Scientist: The target is a helix-turn-helix DNA binding domain protein from Mclasvirinae, or possibly one domain of it: MSEQCWGGTLSSDGRIQVLENELAEARARANNAERKLAAVIDLVDRWMRDYGPGTRTEEILGPQKVSVAFVHRSIKETANDA

The starting binder is an antibody Fv, numbered sequentially along each chain: VH: QVQLQESGPGLVKPSETLSLTCTVSGFPVSPYIHHWVRQAPGKGLEWLGVIILGGNTLYNTPFTSRLTISVDTSKNQFSLKLSSVTAADTAVYYCARLTQEAMQHWGQGTLVTVSS VL: EIVLTQSPDFQSVTPKEKVTITCRASQSISTYLHWYQQKPDQSPKLLIKHASTLESGIPSRFSGSGSGTDFTLTINSLEAEDAATYYCQQFNSLPLTFGQGTKLEIK

Predicted complex (target, then binder):
Amino acid sequence: MSEQCWGGTLSSDGRIQVLENELAEARARANNAERKLAAVIDLVDRWMRDYGPGTRTEEILGPQKVSVAFVHRSIKETANDA
Amino acid sequence: QVQLQESGPGLVKPSETLSLTCTVSGFPVSPYIHHWVRQAPGKGLEWLGVIILGGNTLYNTPFTSRLTISVDTSKNQFSLKLSSVTAADTAVYYCARLTQEAMQHWGQGTLVTVSS
Amino acid sequence: EIVLTQSPDFQSVTPKEKVTITCRASQSISTYLHWYQQKPDQSPKLLIKHASTLESGIPSRFSGSGSGTDFTLTINSLEAEDAATYYCQQFNSLPLTFGQGTKLEIK
């Protein structure tokens, strides 16, 4: 009769592989978050460049007054598409 | 690739309403300002109007009583309705996107003929 | 309403030559003027923004100049593919208006 104790520890190579996998996953999450953030910043930068204060567009079409719901939807769609 | 594509009936009877849709692909419709422009056969370009962020519209003066521009964000489309048409409304109709104060992206255009 | 008057209405031109098209505004529009090219059965294509800024992907043989009321589009060495109608368009005030167009043909 064999006794099964807690001791399912990985070898040194096994622990390195687990840490390498976890590091790869963390880097993937960080890259995904950075890509989404860059897309949202790009949206806002394009809004300011194309439609914001100092543009001829604002001078002749007026300030682009939008609802909070519009802004929320635009950011979420842009981040999700990124 | 931003793409704009006009669609709608190619033939409309006098006194009826011309109705066109511009379908936007590659980008959402709502964060951009869009125009309608037309061109009668063999003639120049005529600005009809614009839909701005949030859905408000501005129309060229001759069209203010007949023209409605609207947006449907769920279908990624914006639309044109021109009521009480005559032969003078026969034209190629273009949708276009405003970027950097210019009409940077245009649809291919669709011919609408007003005839009995 | 700002009227844009182009000159000439039509020009037949030899390849490799320099072509100049003018656009005159009925009142000052600063540099709020754009140039479009339209080939037969195609939609307009943006060439020049704000009088002089070349749009990405447009050949460097195209250039624009001017401010106020007098504007010029120049094609420095005409190519066969440049046969088209050219429109100026102002973005100074509503309503947005276009010039009547200048048709270029190749001899």

Where do they meet?

Colleague: On a mostly helical target surface, where Trp47, Tyr51, Ile60 and Leu61 lie among polar residues such as Asp50, Arg56 and Gln64. All three heavy CDRs take part, along with CDR-L1 and CDR-L3. The structures and outcomes here are computed predictions, so real binding may differ.

Scientist: The first trial is heavy I52L, in CDR-H2, where isoleucine touches target Leu61 and Gln64. What happens?

Colleague: The edit is predicted to be advantageous and enters the parent sequence, the best design so far, against which the next trial is compared. Leucine keeps only the Leu61 contact, while heavy Val50 loses target Leu61 and light Leu94 loses target Ile60. Heavy Thr99 gains target Asp50. Leucine's different branching may fit more comfortably, but the contacts give no clear explanation.

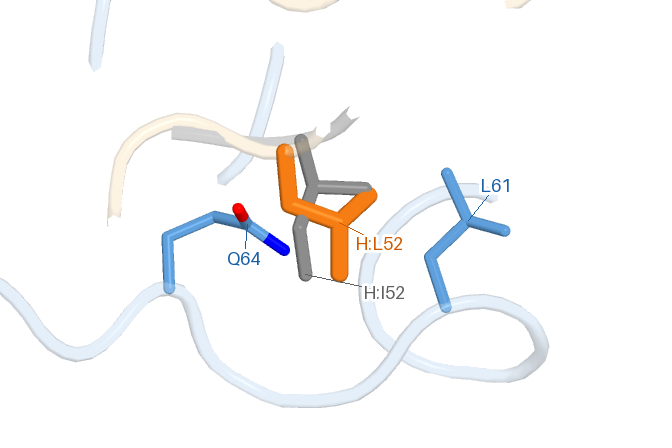
Heavy I52L beside target Leu61 and Gln64, with the old side chain gray, the new one orange and target residues blue. Only one of the repeated predictions is pictured each time, with dashes for its possible hydrogen bonds; the description keeps to bonds found in a majority of the models.

Scientist: Light Tyr32, in CDR-L1, rests against target Arg56. How does Y32E fare?

Colleague: It is predicted to be damaging. Glutamate still touches Arg56 and offers an opposite charge, but an aromatic ring probably makes a better surface for arginine's flat, positive end.

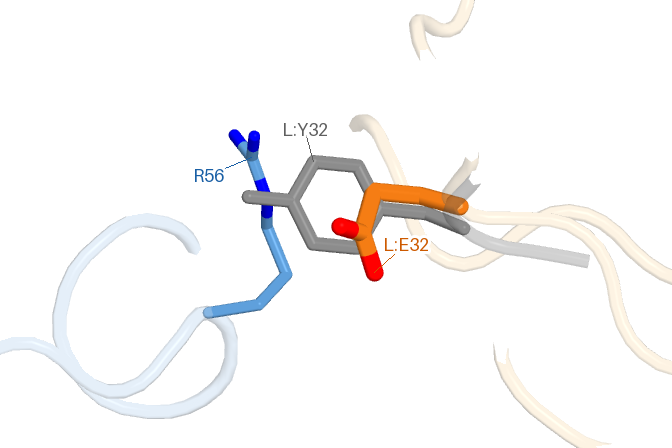
Light Y32E with target Arg56.

Scientist: What about heavy S30M? That CDR-H1 serine has no consistent target contact.

Colleague: This one is predicted to be tolerated, without an advantage, so it is not kept. Methionine reaches target Phe70, and heavy Pro28 meets target Glu77. These contacts may be too peripheral to matter.

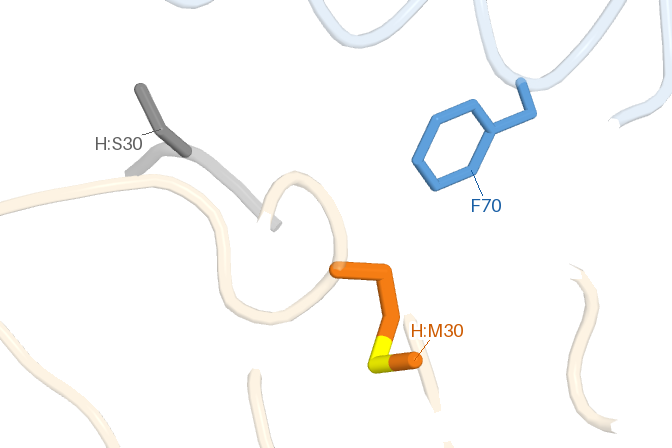
Heavy S30M near target Phe70, with the old binder laid onto the new pose.

Scientist: In CDR-H3, heavy Thr99 lies against target Asp50. What does T99D do?

Colleague: The predicted effect is neutral, and threonine stays. Aspartate only grazes Asp50, and heavy Leu98 loses its packing and backbone hydrogen bond with target Tyr51. Heavy Tyr32 gains packing against target Arg46, which may compensate.

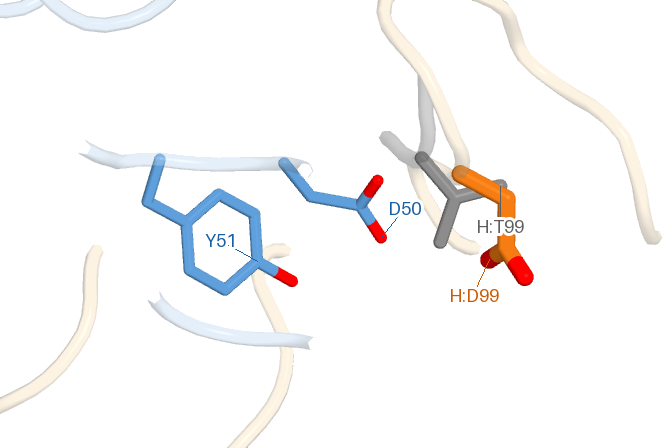
Heavy T99D with target Asp50 and Tyr51.

Scientist: Heavy Leu53, in CDR-H2, touches target Tyr51, Gln64 and Phe70, and its backbone hydrogen-bonds to Gln64. And with L53V?

Colleague: That edit is predicted to be damaging. Valine retains the Tyr51 and Gln64 interactions but misses Phe70. Hydrogen bonds from heavy Pro31 and Tyr32 to target Trp47 and Arg46, respectively, disappear, as does heavy Leu98's packing against Tyr51. Leucine's extra reach may help seat the neighboring loops.

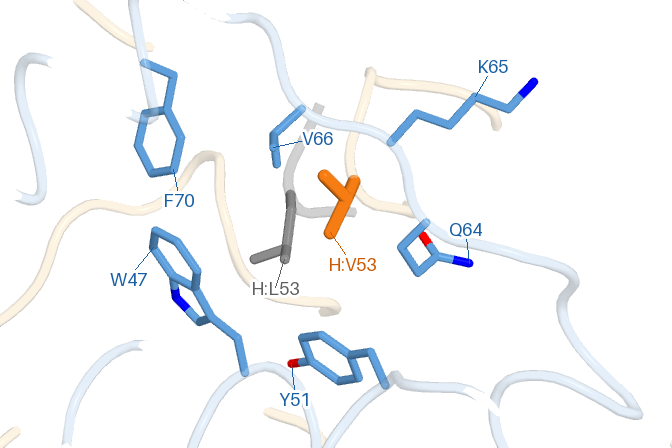
Heavy L53V among target Trp47, Tyr51, Gln64 and Phe70.

Scientist: Heavy S30V returns to the serine without a steady partner. How does valine compare?

Colleague: It is predicted to be tolerated, and the parent sequence stands. Like methionine, valine reaches target Phe70, suggesting that a hydrophobic contact from this position adds little.

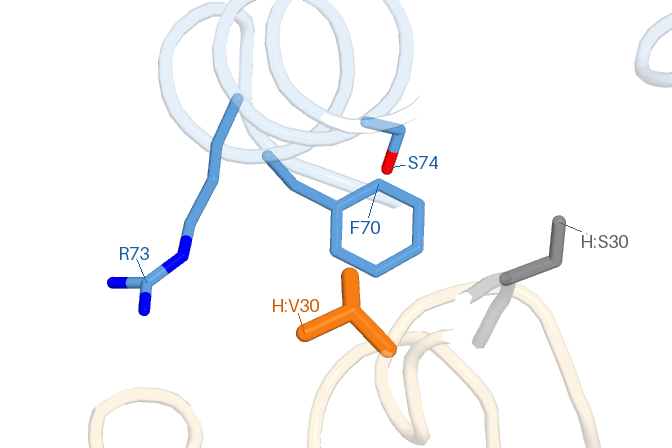
Heavy S30V near target Phe70, Arg73 and Ser74, with the old binder laid onto the new pose.

Scientist: Light Glu55, in CDR-L2, makes no lasting contact with the target. What comes of E55M?

Colleague: No real change is predicted, so glutamate remains. Methionine finds no partner either, which probably explains the indifference. Heavy Thr99 loses target Asp50 at no apparent cost.

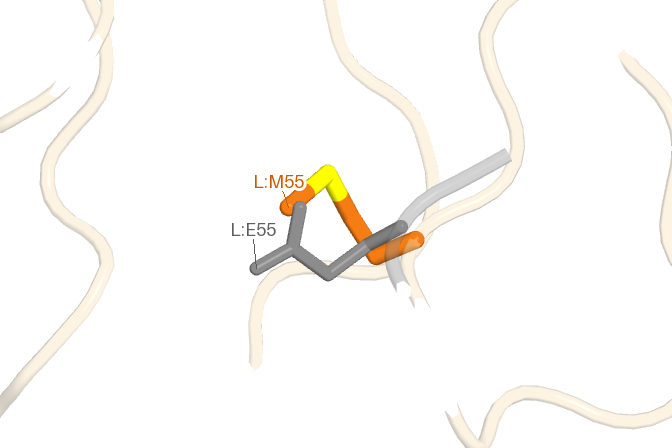
Light E55M, with no target residue close enough to draw.

Scientist: Heavy Glu101, in CDR-H3, leans on target Arg56 and hydrogen-bonds to its backbone. What is expected of E101G?

Colleague: The prediction is that it is damaging. Glycine loses both interactions and merely brushes target Thr57. Heavy Thr99 also loses target Asp50, though heavy Pro28 gains target Glu77. Removing the side chain likely takes away an anchor and loosens the loop.

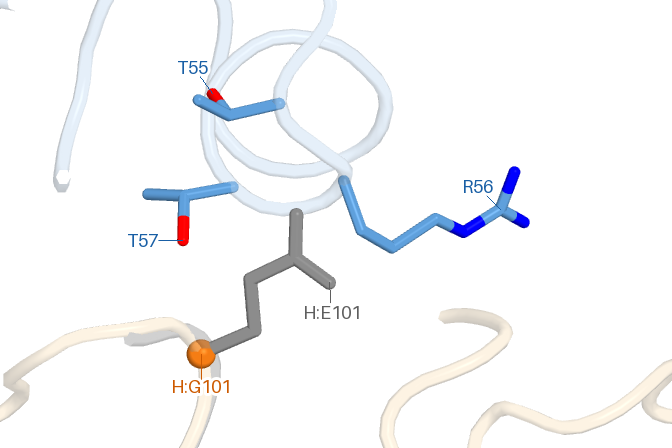
Heavy E101G with target Thr55, Arg56 and Thr57.

Scientist: And light S93K, in CDR-L3, where serine just grazes target Ile60?

Colleague: Lysine is predicted to be tolerated but is not carried forward. Its contact with Ile60 is just as faint, so the added length and charge seem to go unused. Elsewhere, heavy Ser30 picks up target Phe70.

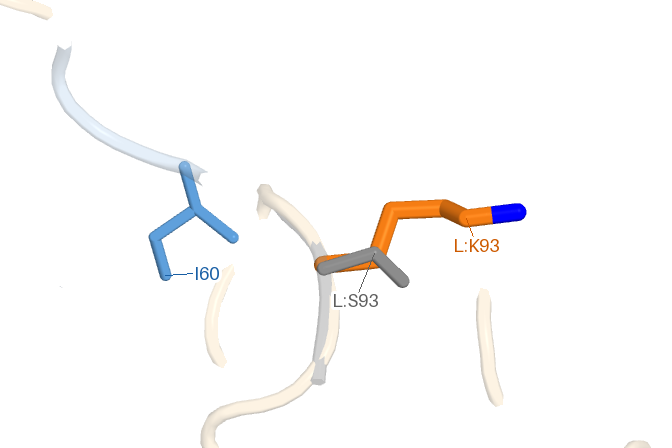
Light S93K beside target Ile60.

Scientist: Heavy Leu98, in CDR-H3, meets target Tyr51 through packing and a backbone hydrogen bond. How does L98W turn out?

Colleague: It is predicted to be neutral, leaving leucine in place. Tryptophan keeps the backbone bond but trades Tyr51 packing for packing and a hydrogen bond with target Thr57. Heavy Val50 regains target Leu61, while light Phe91 loses target Thr57 and Ile60. The gains and losses plausibly cancel.

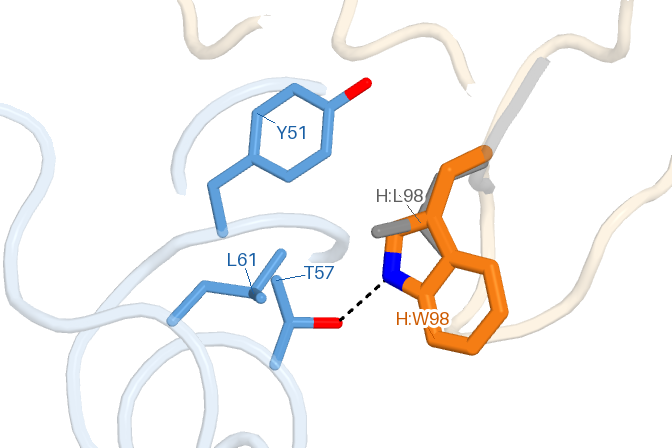
Heavy L98W with target Tyr51, Thr57 and Leu61.

Scientist: Heavy Gln104, also in CDR-H3, has no steady partner on the target. What about Q104D?

Colleague: This edit is predicted to be advantageous and joins heavy I52L in the parent sequence. Aspartate has no steady target contact either, although light Leu94 regains target Ile60. An indirect effect on loop shape or charge is possible, but the contacts do not establish a cause.

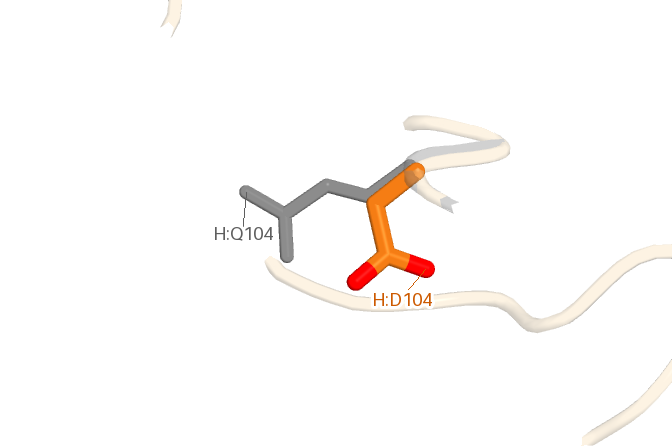
Heavy Q104D, with no target residue near enough to show.

Scientist: Light Y32W replaces the tyrosine lying against target Arg56. What follows?

Colleague: Tryptophan is predicted to be tolerated, with no gain, so tyrosine stays. The Arg56 contact persists. Since either ring serves and glutamate does worse, the position seems to favor an aromatic face, perhaps for a cation-pi interaction.

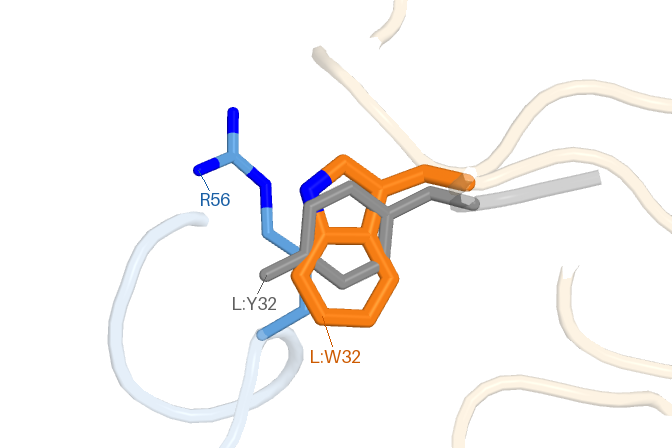
Light Y32W with target Arg56.

Scientist: Heavy Pro31, in CDR-H1, touches target Leu43 and Trp47, with a backbone hydrogen bond to Trp47. What does P31Y do?

Colleague: It is predicted to be advantageous, and the parent sequence takes it up. Tyrosine preserves those interactions, extends to target Phe70 and Ser74, and hydrogen-bonds to target Glu77 and the Ser74 backbone. Heavy Leu53 gives up contact with Trp47 and Phe70. The likely benefit is that the ring covers a hydrophobic patch while its hydroxyl reaches the polar groups beyond.

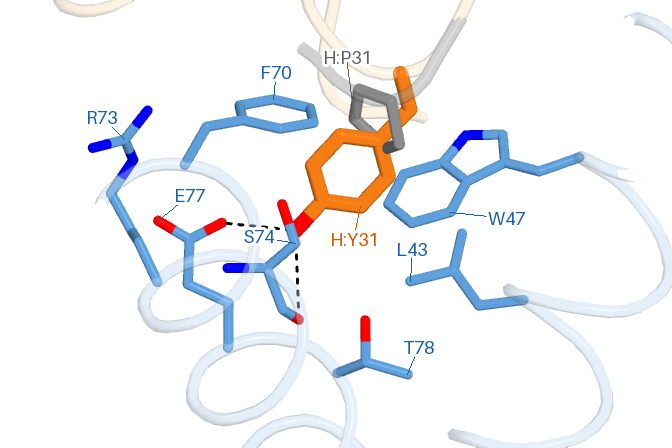
Heavy P31Y among target Leu43, Trp47, Phe70, Ser74 and Glu77.

Scientist: Light Asn92, in CDR-L3, hydrogen-bonds to target Arg56 through both backbone and side chain. How does N92Q compare?

Colleague: Glutamine is predicted to be tolerated, though it is not adopted. Only the backbone bond survives, which suggests that the side-chain bond contributes little.

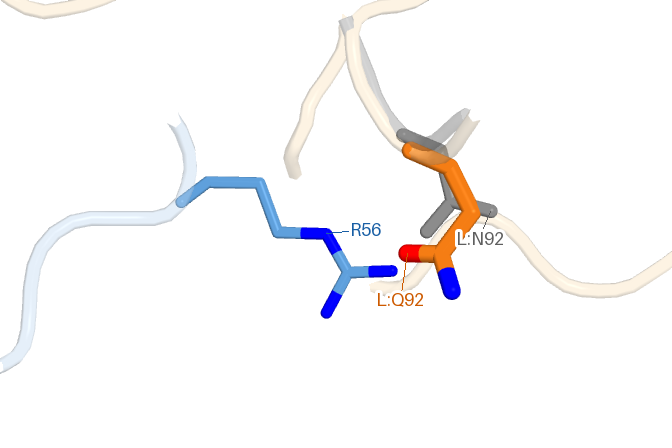
Light N92Q beside target Arg56.

Scientist: Heavy Ile33, in CDR-H1, sits against target Tyr51, Leu61 and Gln64, and its backbone hydrogen-bonds to Tyr51. What happens with I33W?

Colleague: It is predicted to be severely damaging. Tryptophan keeps the Tyr51 and Leu61 interactions, touches target Thr57 and hydrogen-bonds to Gln64, while heavy Glu101 gains a bond to the Thr57 backbone. However, packing is lost between heavy Leu98 and target Tyr51, heavy Thr99 and target Asp50, and light Leu94 and target Leu61. The bulky ring probably crowds the interface and displaces its neighbors.

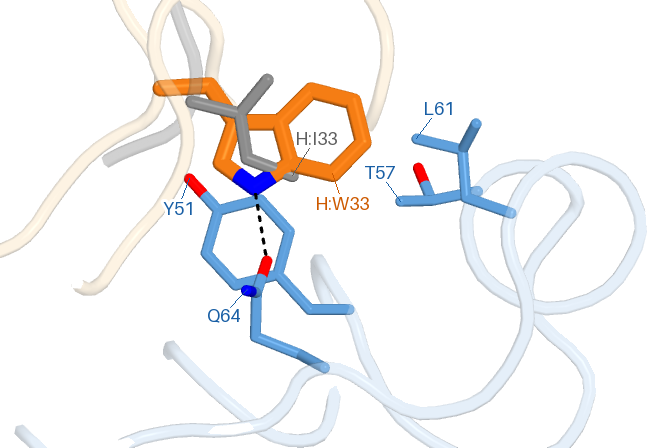
Heavy I33W among target Tyr51, Thr57, Leu61 and Gln64.

Scientist: Which design ranks best overall?

Colleague: The one carrying heavy P31Y/I52L/Q104D. It is predicted to be far better than the start, and its interface is modelled with confidence: VH: QVQLQESGPGLVKPSETLSLTCTVSGFPVSYYIHHWVRQAPGKGLEWLGVILLGGNTLYNTPFTSRLTISVDTSKNQFSLKLSSVTAADTAVYYCARLTQEAMDHWGQGTLVTVSS VL: EIVLTQSPDFQSVTPKEKVTITCRASQSISTYLHWYQQKPDQSPKLLIKHASTLESGIPSRFSGSGSGTDFTLTINSLEAEDAATYYCQQFNSLPLTFGQGTKLEIK

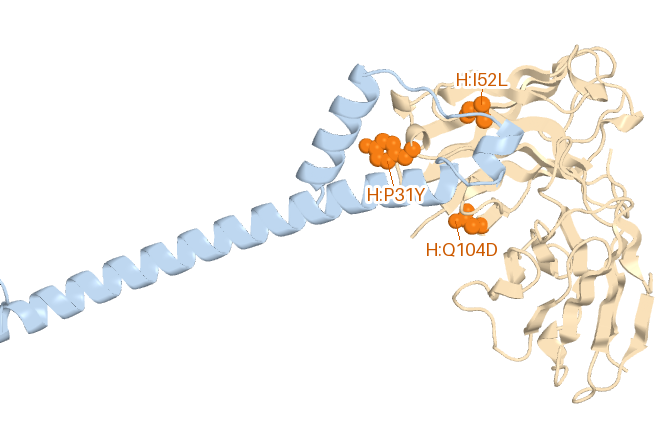
The whole final complex, with the target pale blue, the binder pale orange and the side chains of heavy P31Y/I52L/Q104D as orange spheres.

Scientist: So what does this target want from a binder?

Colleague: The predictions favor tyrosine at heavy 31, spanning target Leu43, Trp47 and Phe70 and bonding to Ser74 and Glu77. Around target Tyr51 and Leu61, they favor medium-sized aliphatic side chains: heavy Ile33, Leu52 and Leu53. Target Arg56 is best met by an aromatic ring at light 32 and glutamate at heavy 101, with a backbone bond from light 92. Aspartate is preferred at heavy 104, despite having no steady target contact.

The edits tried at heavy 30, 98 and 99 and light 55, 92 and 93 make little predicted difference. The predictions argue against shortening heavy Leu53, removing the side chain of heavy Glu101, replacing the light Tyr32 ring with an acid and, above all, putting a residue as bulky as tryptophan at heavy 33.